A binder for this site on the DUF1330 domain-containing protein has to cover a mostly helical surface of leucines, valines and alanines while accommodating the arginines and aspartates scattered among them. The binder here is a nanobody. All structures and outcomes below are what a structure prediction model expects, not measurements, and real binding may differ.

Target sequence: MPEPQKPLHLCCLLWAHDDTADALTRYEDTVLDLLAEHGGAVVSRVIGAGHDGTPHEVQILSMADRDALDAYLADPRRVALADERDRTIARTDVFEVDIRTGGTSSL

Starting nanobody: EVQLVESGGGVVQPGGSLRLSCAASGSILDIYLLYWYRQAAGIERELIATISSNGSIYYVDSVKGRFTISRDNSENTMYLQMNSLRAEDTGLYYCAAILTSEEWTPDYWGQGTLVTVSS

Here is the predicted structure of the unmutated complex.
């Protein structure tokens, strides 16, 4: 294939444990910097209160492709933080999305 | 789901060798990354080595040249060959896995196997 593939866009939903919301945010600050080193980008990152089962963070992420995402997941610096991740994050949901540009000038 | 079982720990003299095994069981899944952590008494666990499904390997500096990680994909088993063992290598050794494909789940962990290096 001579043309590059479309970027991989992901929606990431994160729930903290009780009283770990601030620590979850700090953990994510660290690993999202690592994602950038693998050519990823944070398209949007929003932080909520986590009321009524809603996630504490919602992130829209962009990666060049699946190989870049896999390299980020396997980065030893990320892997070395596994205990902090487990201590701060109760649930993660990640799924592929398409970004829509209707009604605004974005992208 | 994956279950991980470590084996091969024991007591060895300084300068000796041990080989640890990590057998994966449960559902049949592609395991993207396998890795070893260790925990000495009173210390937080630390990453020591990784091996990916494409064969890429990483070691922390303290074990480079002494430890060798490998995998046998037909047996879903990872090995850690530990040579030139030192007293500071004493600890509980855990294997762990990250599954590939569409799963974004927390890492899977074994229960650990104890390595004691003493004279």
């Amino acid at each position: 294939m001579p043309e590059p593939q479309k970027p991989l866009h992901l929606c990431c939903l994160l729930w903290a444990h009780d009283d770990t919301a601030d620590a979850l945010t700090r953990y994510e600050d660290t690993v999202l910097d690592l994602l950038a080193e693998h050519g990823g980008a944070v398209v949007s990152r929003v932080i909520g209160a986590g009321h009524d089962g809603t996630p504490h963070e919602v992130q829209i992420l962009s990666m060049a492709d699946r190989d870049a995402l896999d390299a980020y997941l396997a980065d030893p610096r990320r892997v070395a933080l596994a205990d902090e991740r487990d201590r701060t994050i109760a649930r993660t949901d990640v799924f592929e999305v398409d970004i829509r540009t209707g009604g605004t000038s974005s992208l | 789901e994956v279950q991980l079982v470590e084996s091969g720990g024991g007591v060895v003299q300084p300068g000796g060798s041990l080989r640890l095994s990590c057998a994966a069981s449960g559902s049949i899944l592609d395991i993207y990354l396998l890795y070893w952590y260790r925990q000495a008494a009173g210390i937080e666990r630390e990453l020591i080595a990784t091996i990916s499904s494409n064969g890429s390997i990483y070691y922390v500096d303290s074990v480079k040249g002494r430890f060798t990680i490998s995998r046998d994909n037909s047996e879903n088993t990872m090995y850690l060959q530990m040579n030139s063992l030192r007293a500071e290598d004493t600890g509980l050794y855990y294997c762990a896995a990250i599954l590939t494909s569409e799963e974004w789940t927390p890492d899977y962990w074994g229960q650990g196997t104890l390595v004691t290096v003493s004279s």

Numbering runs sequentially along each chain, with no antibody scheme. Each variant is compared with the working design, the best so far, which is initially the starting nanobody.

The first change is D107I, in the binder's CDR3, where the aspartate only grazes target A82. The variant scores far below the working design. It has no reliable pose, and so faint an original contact does not explain the loss.

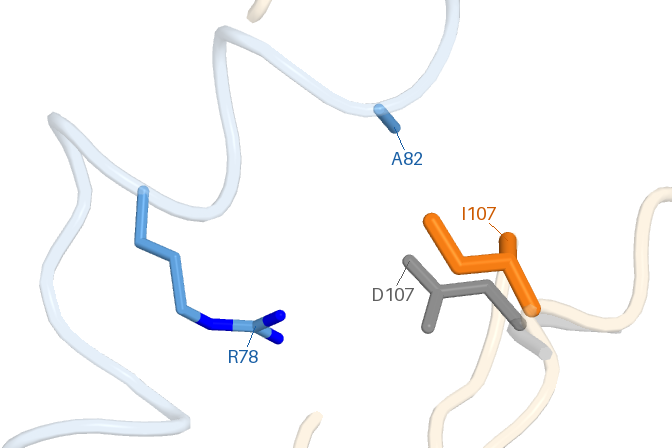
D107I laid onto the earlier pose near target R78 and A82, with the old side chain gray, the new one orange and target residues blue. Each close-up shows one of several predicted models, with close polar atoms joined by dashes; the text goes by what most predictions agree on, which may be fewer bonds.

The next variant pairs D107I with Y32G in CDR1, where the tyrosine lies against target D70 and A74 and hydrogen-bonds to the D70 backbone. The calculation strongly disfavors the pair. No dependable complex emerges, and since D107I alone does the same, the cost of losing the ring is unknown.

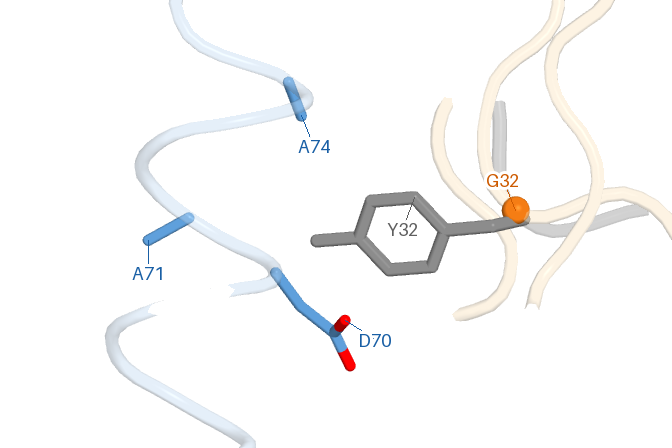
Y32G laid onto the earlier pose, with target D70, A71 and A74.

L33W and Y58F come together. Binder L33, in CDR1, touches target A74 and V79, while Y58, in CDR2, rests on target P76. This variant underperforms badly in silico, and its placement is uncertain. Tryptophan may be too bulky for the leucine's space, but neither change is tested alone.

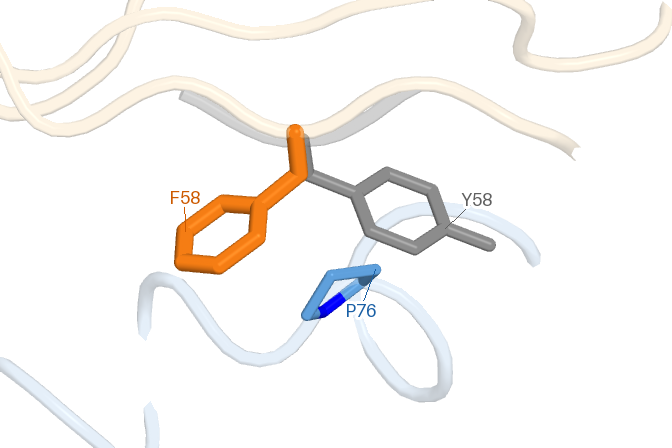
Y58F laid onto the earlier pose beside target P76.

T100R replaces a CDR3 threonine that has no stable contact with the target. The variant is predicted to bind more tightly and becomes the working design. The arginine forms a salt bridge with target D70, so the gain plausibly comes from reaching a carboxylate that threonine leaves unpaired.

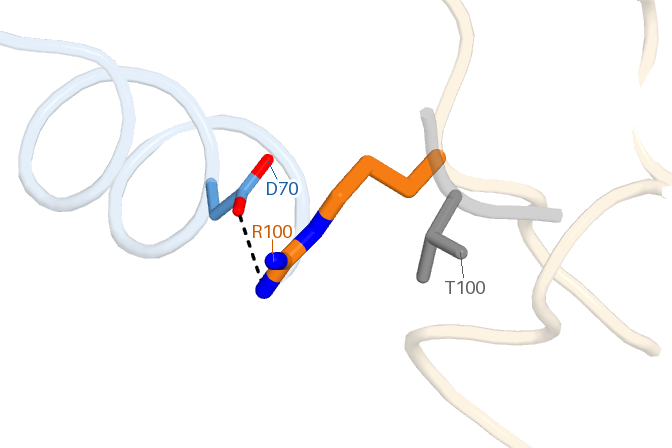
T100R with target D70.

L33I and R100N alter the binder leucine, now resting on target A74, and the arginine paired with target D70. Together they are expected to hurt greatly. The model finds no convincing pose. Asparagine cannot form a salt bridge, and isoleucine branches closer to the backbone, so either could contribute.

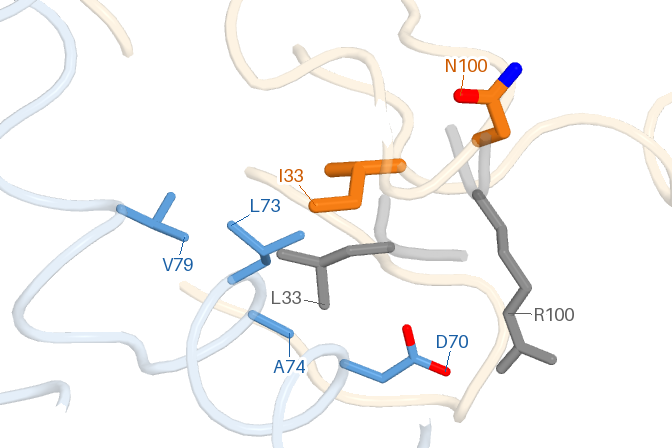
L33I and R100N with target D70, L73, A74 and V79.

D107S puts a small polar residue in place of the CDR3 aspartate, which has no steady target partner in this design. It scores far below the working design and yields no trustworthy pose. With both serine and isoleucine disfavored, the aspartate may support the loop's shape or charge balance, though the contacts do not show this.

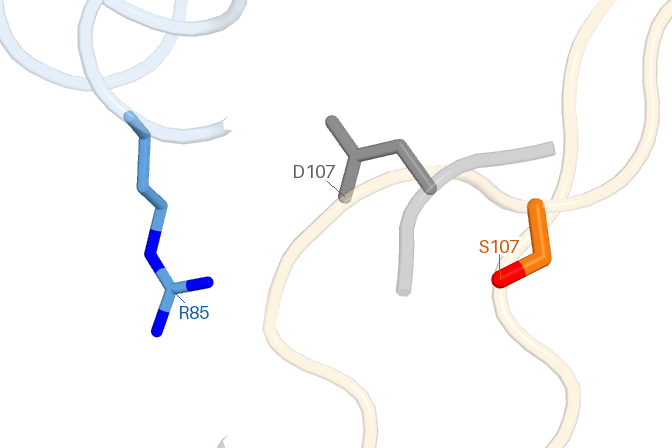
D107S with target R85.

Y32R exchanges the CDR1 ring lying on target D70 and A74 for a flexible cation. Predicted binding is much weaker, with no settled arrangement of the chains. A nearby target aspartate apparently does not make this a place for arginine, perhaps because the ring's flat surface matters more.

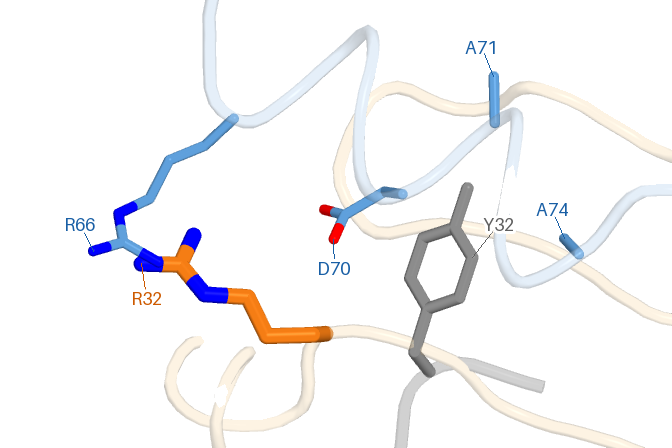
Y32R with target R66, D70, A71 and A74.

E102L changes a CDR3 glutamate that only brushes target R66. The variant underperforms in silico. Leucine does pack against R66, but that contact may not repay the loss of a negative charge near the arginine.

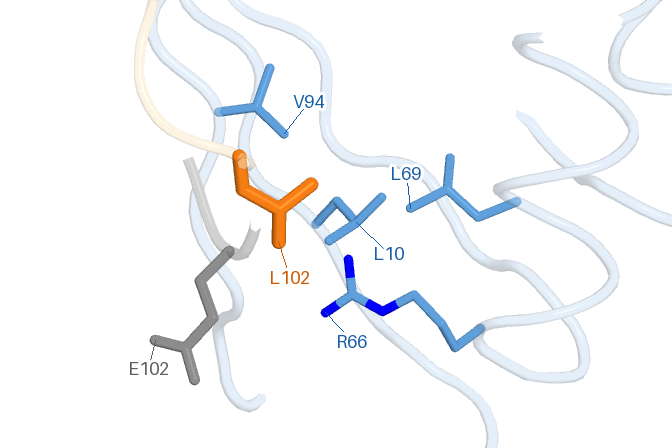
E102L with target L10, R66, L69 and V94.

R100Y substitutes a tyrosine for the binder arginine that bridges to target D70. The calculation disfavors it heavily. Tyrosine hardly reaches D70, and although binder Y37 gains packing on target V79, this seemingly cannot offset the lost ion pair in the present loop.

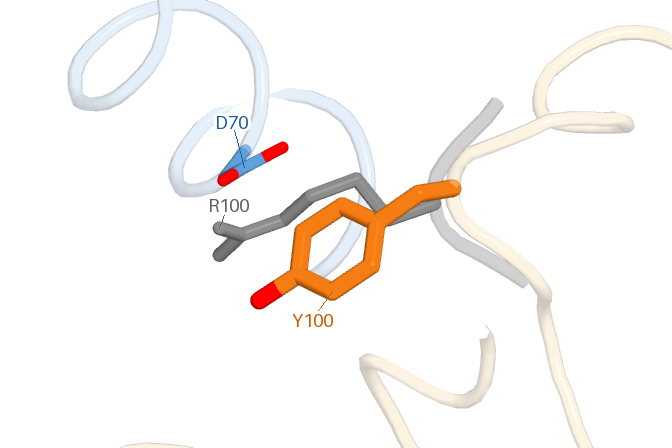
R100Y with target D70.

Y58D and R100I replace the binder ring on target P76 and the arginine paired with target D70. The combination scores far lower and cannot be placed with confidence. Lost packing on the proline and the lost salt bridge are both plausible causes.

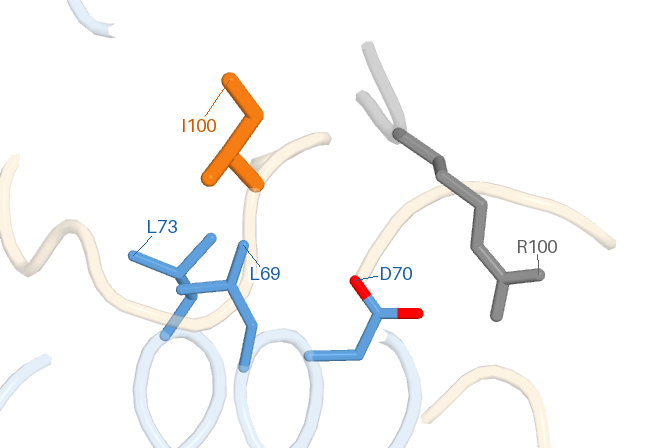
R100I laid onto the earlier pose, with target L69, D70 and L73.

R100K keeps a positive charge at the binder position that pairs with target D70. This variant is predicted to bind much more weakly. Lysine holds no lasting target contact, suggesting that the bridge depends on arginine's reach and broad guanidinium group as well as its charge.

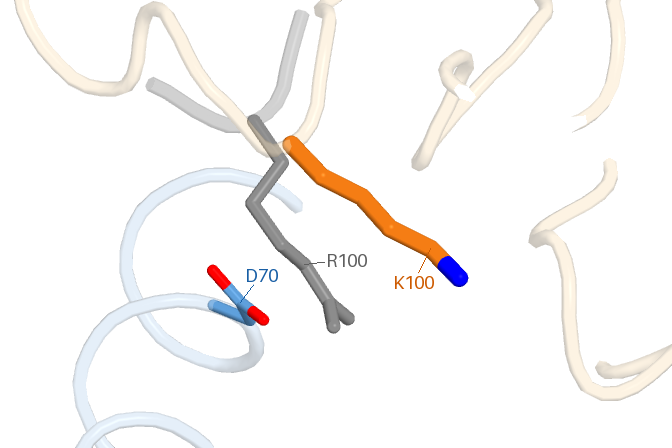
R100K with target D70.

E102W places a large aromatic where the binder glutamate lightly touches target R66. It is expected to hurt severely, and no reliable pose results. Both hydrophobic replacements here lose ground, which hints that the acid is useful and that bulk adds a further penalty.

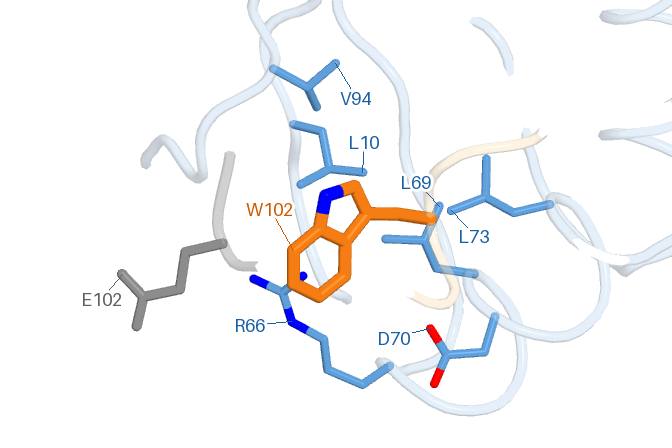
E102W laid onto the earlier pose, with target residues including R66, L69 and D70.

R100Y is next combined with T105G, also in CDR3. The arginine pairs with target D70, while the threonine has no consistent target contact. The pair outperforms the working design in silico, and both changes are carried forward. Y100 only skims target R66 and D70, but the G105 backbone hydrogen-bonds to target R85. Because R100Y alone is strongly disfavored, the recovery traces to T105G, possibly because glycine lets the loop adopt a shape that reaches R85. Its effect alongside R100 is untested.

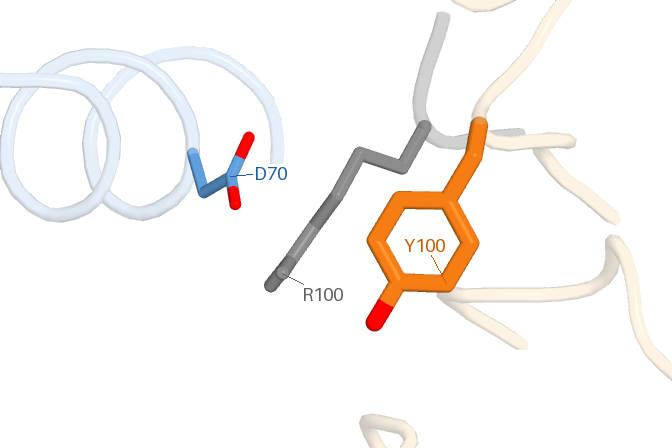
R100Y, from the variant that also carries T105G, with target D70.

I98Y enlarges a CDR3 residue in marginal contact with target L73 and R78. The result falls far below the new working design and lacks a credible pose. The ring may not fit at the base of the loop, but the contacts leave this open.

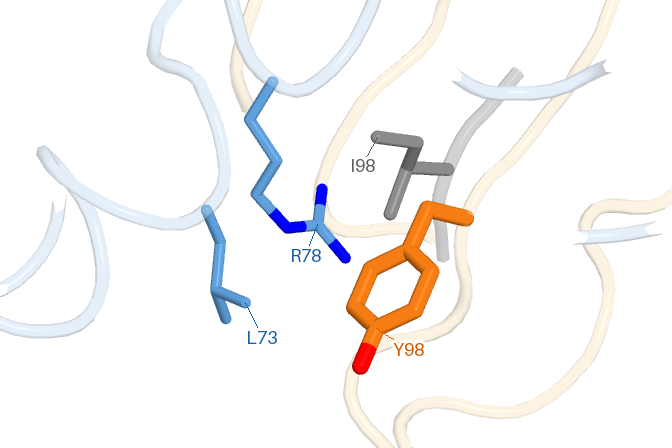
I98Y with target L73 and R78.

Y32F removes the hydroxyl from the CDR1 tyrosine, which packs against target D70 and A74 and hydrogen-bonds to the D70 backbone. The calculation favors this change, and it joins the working design. Phenylalanine gives up the hydrogen bond, keeps the packing and adds target L73. Elsewhere, binder W104 gains contact with target Y72 and a backbone hydrogen bond to target R85, while binder D107 loses a salt bridge it had acquired with R85. The ring therefore seems to be what matters at position 32, and it may seat better without the hydroxyl.

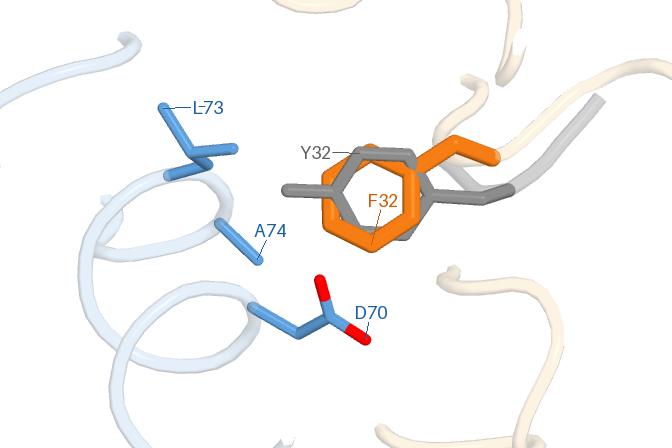
Y32F with target D70, L73 and A74.

I98D and E103P both fall in CDR3. The isoleucine just reaches target L73 and R78, while the glutamate forms a salt bridge with target R66, lies against L73 and sits near the like-charged D70. Modelled binding is far weaker. D98 has no regular partner, P103 keeps only L73, and the nanobody shifts. Binder L33 loses target A74 and V79, and binder Y35 also leaves V79, which binder T50 and Y58 now touch; binder L47 gains a backbone hydrogen bond to target D83. The lost bridge, a stiffened loop or the new charge at 98 could each be responsible.

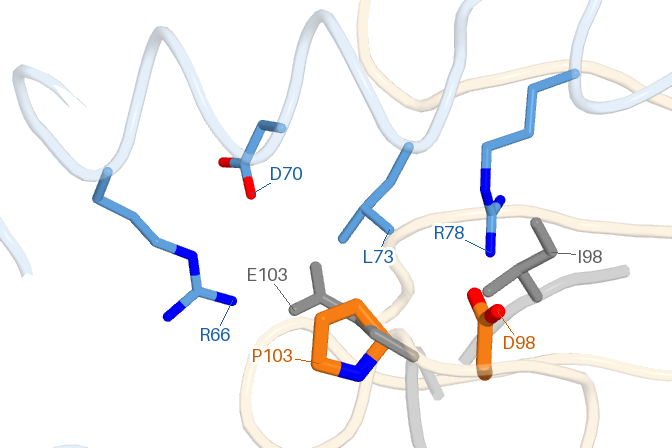
E103P and I98D with target R66, D70, L73 and R78.

Another variant joins I98D with W104F. This CDR3 tryptophan nestles among target L69, Y72, L73, T92 and V94 and makes a backbone hydrogen bond to target R85. The pair underperforms by a wide margin in silico, leaving no well-defined complex. Phenylalanine may underfill the pocket, but I98D is present in both of these disfavored pairs and could account for the loss itself.

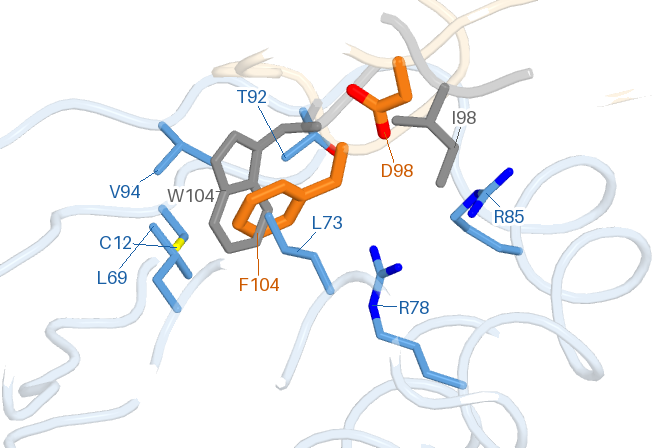
W104F and I98D with target residues including L69, L73, R78, T92 and V94.

The best design overall carries Y32F, T100Y and T105G relative to the start. It scores far above the starting nanobody, and its interface is predicted with confidence.

Final nanobody: EVQLVESGGGVVQPGGSLRLSCAASGSILDIFLLYWYRQAAGIERELIATISSNGSIYYVDSVKGRFTISRDNSENTMYLQMNSLRAEDTGLYYCAAILYSEEWGPDYWGQGTLVTVSS

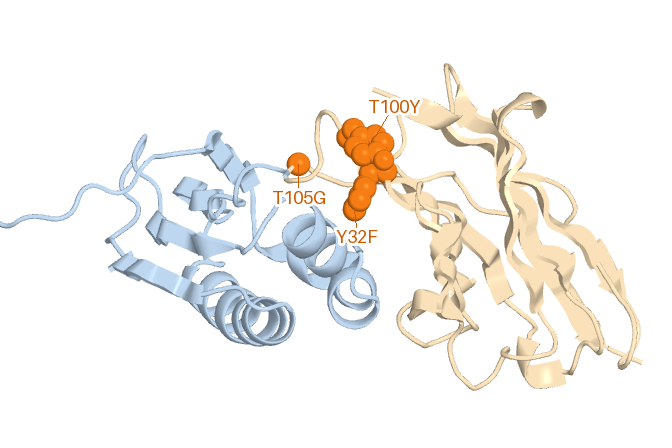
The final complex, with the target pale blue, the binder pale orange and side chains that differ from the start as orange spheres.

The predictions favor a binder that covers this target's nonpolar surface with well-fitted rings and aliphatic side chains. Binder W104 occupies the patch around target L69, Y72, L73, T92 and V94, and position 32 does best as phenylalanine against target D70, L73 and A74. Binder L33, Y35, L47 and Y58 cover target A74, P76, V79 and A80 between them. The framework also supplies Y37, hydrogen-bonded to the target backbone at V79, A80 and A82, W109 on target A82, and R45 paired with target D83, though none of these is varied.

In CDR3, the favored design has an acid at 103 facing target R66 and a glycine at 105 whose backbone meets target R85. Position 100 depends on context: arginine is the best residue tried alongside T105, while tyrosine is favored only together with G105. The calculations argue against arginine at 32, lysine at 100, tyrosine at 98, hydrophobic residues at 102, and isoleucine or serine at 107. Binder I98, E102 and D107 make little lasting contact with the target, yet every replacement tried is disfavored, so sparse contact is a poor reason to treat a position as free to change.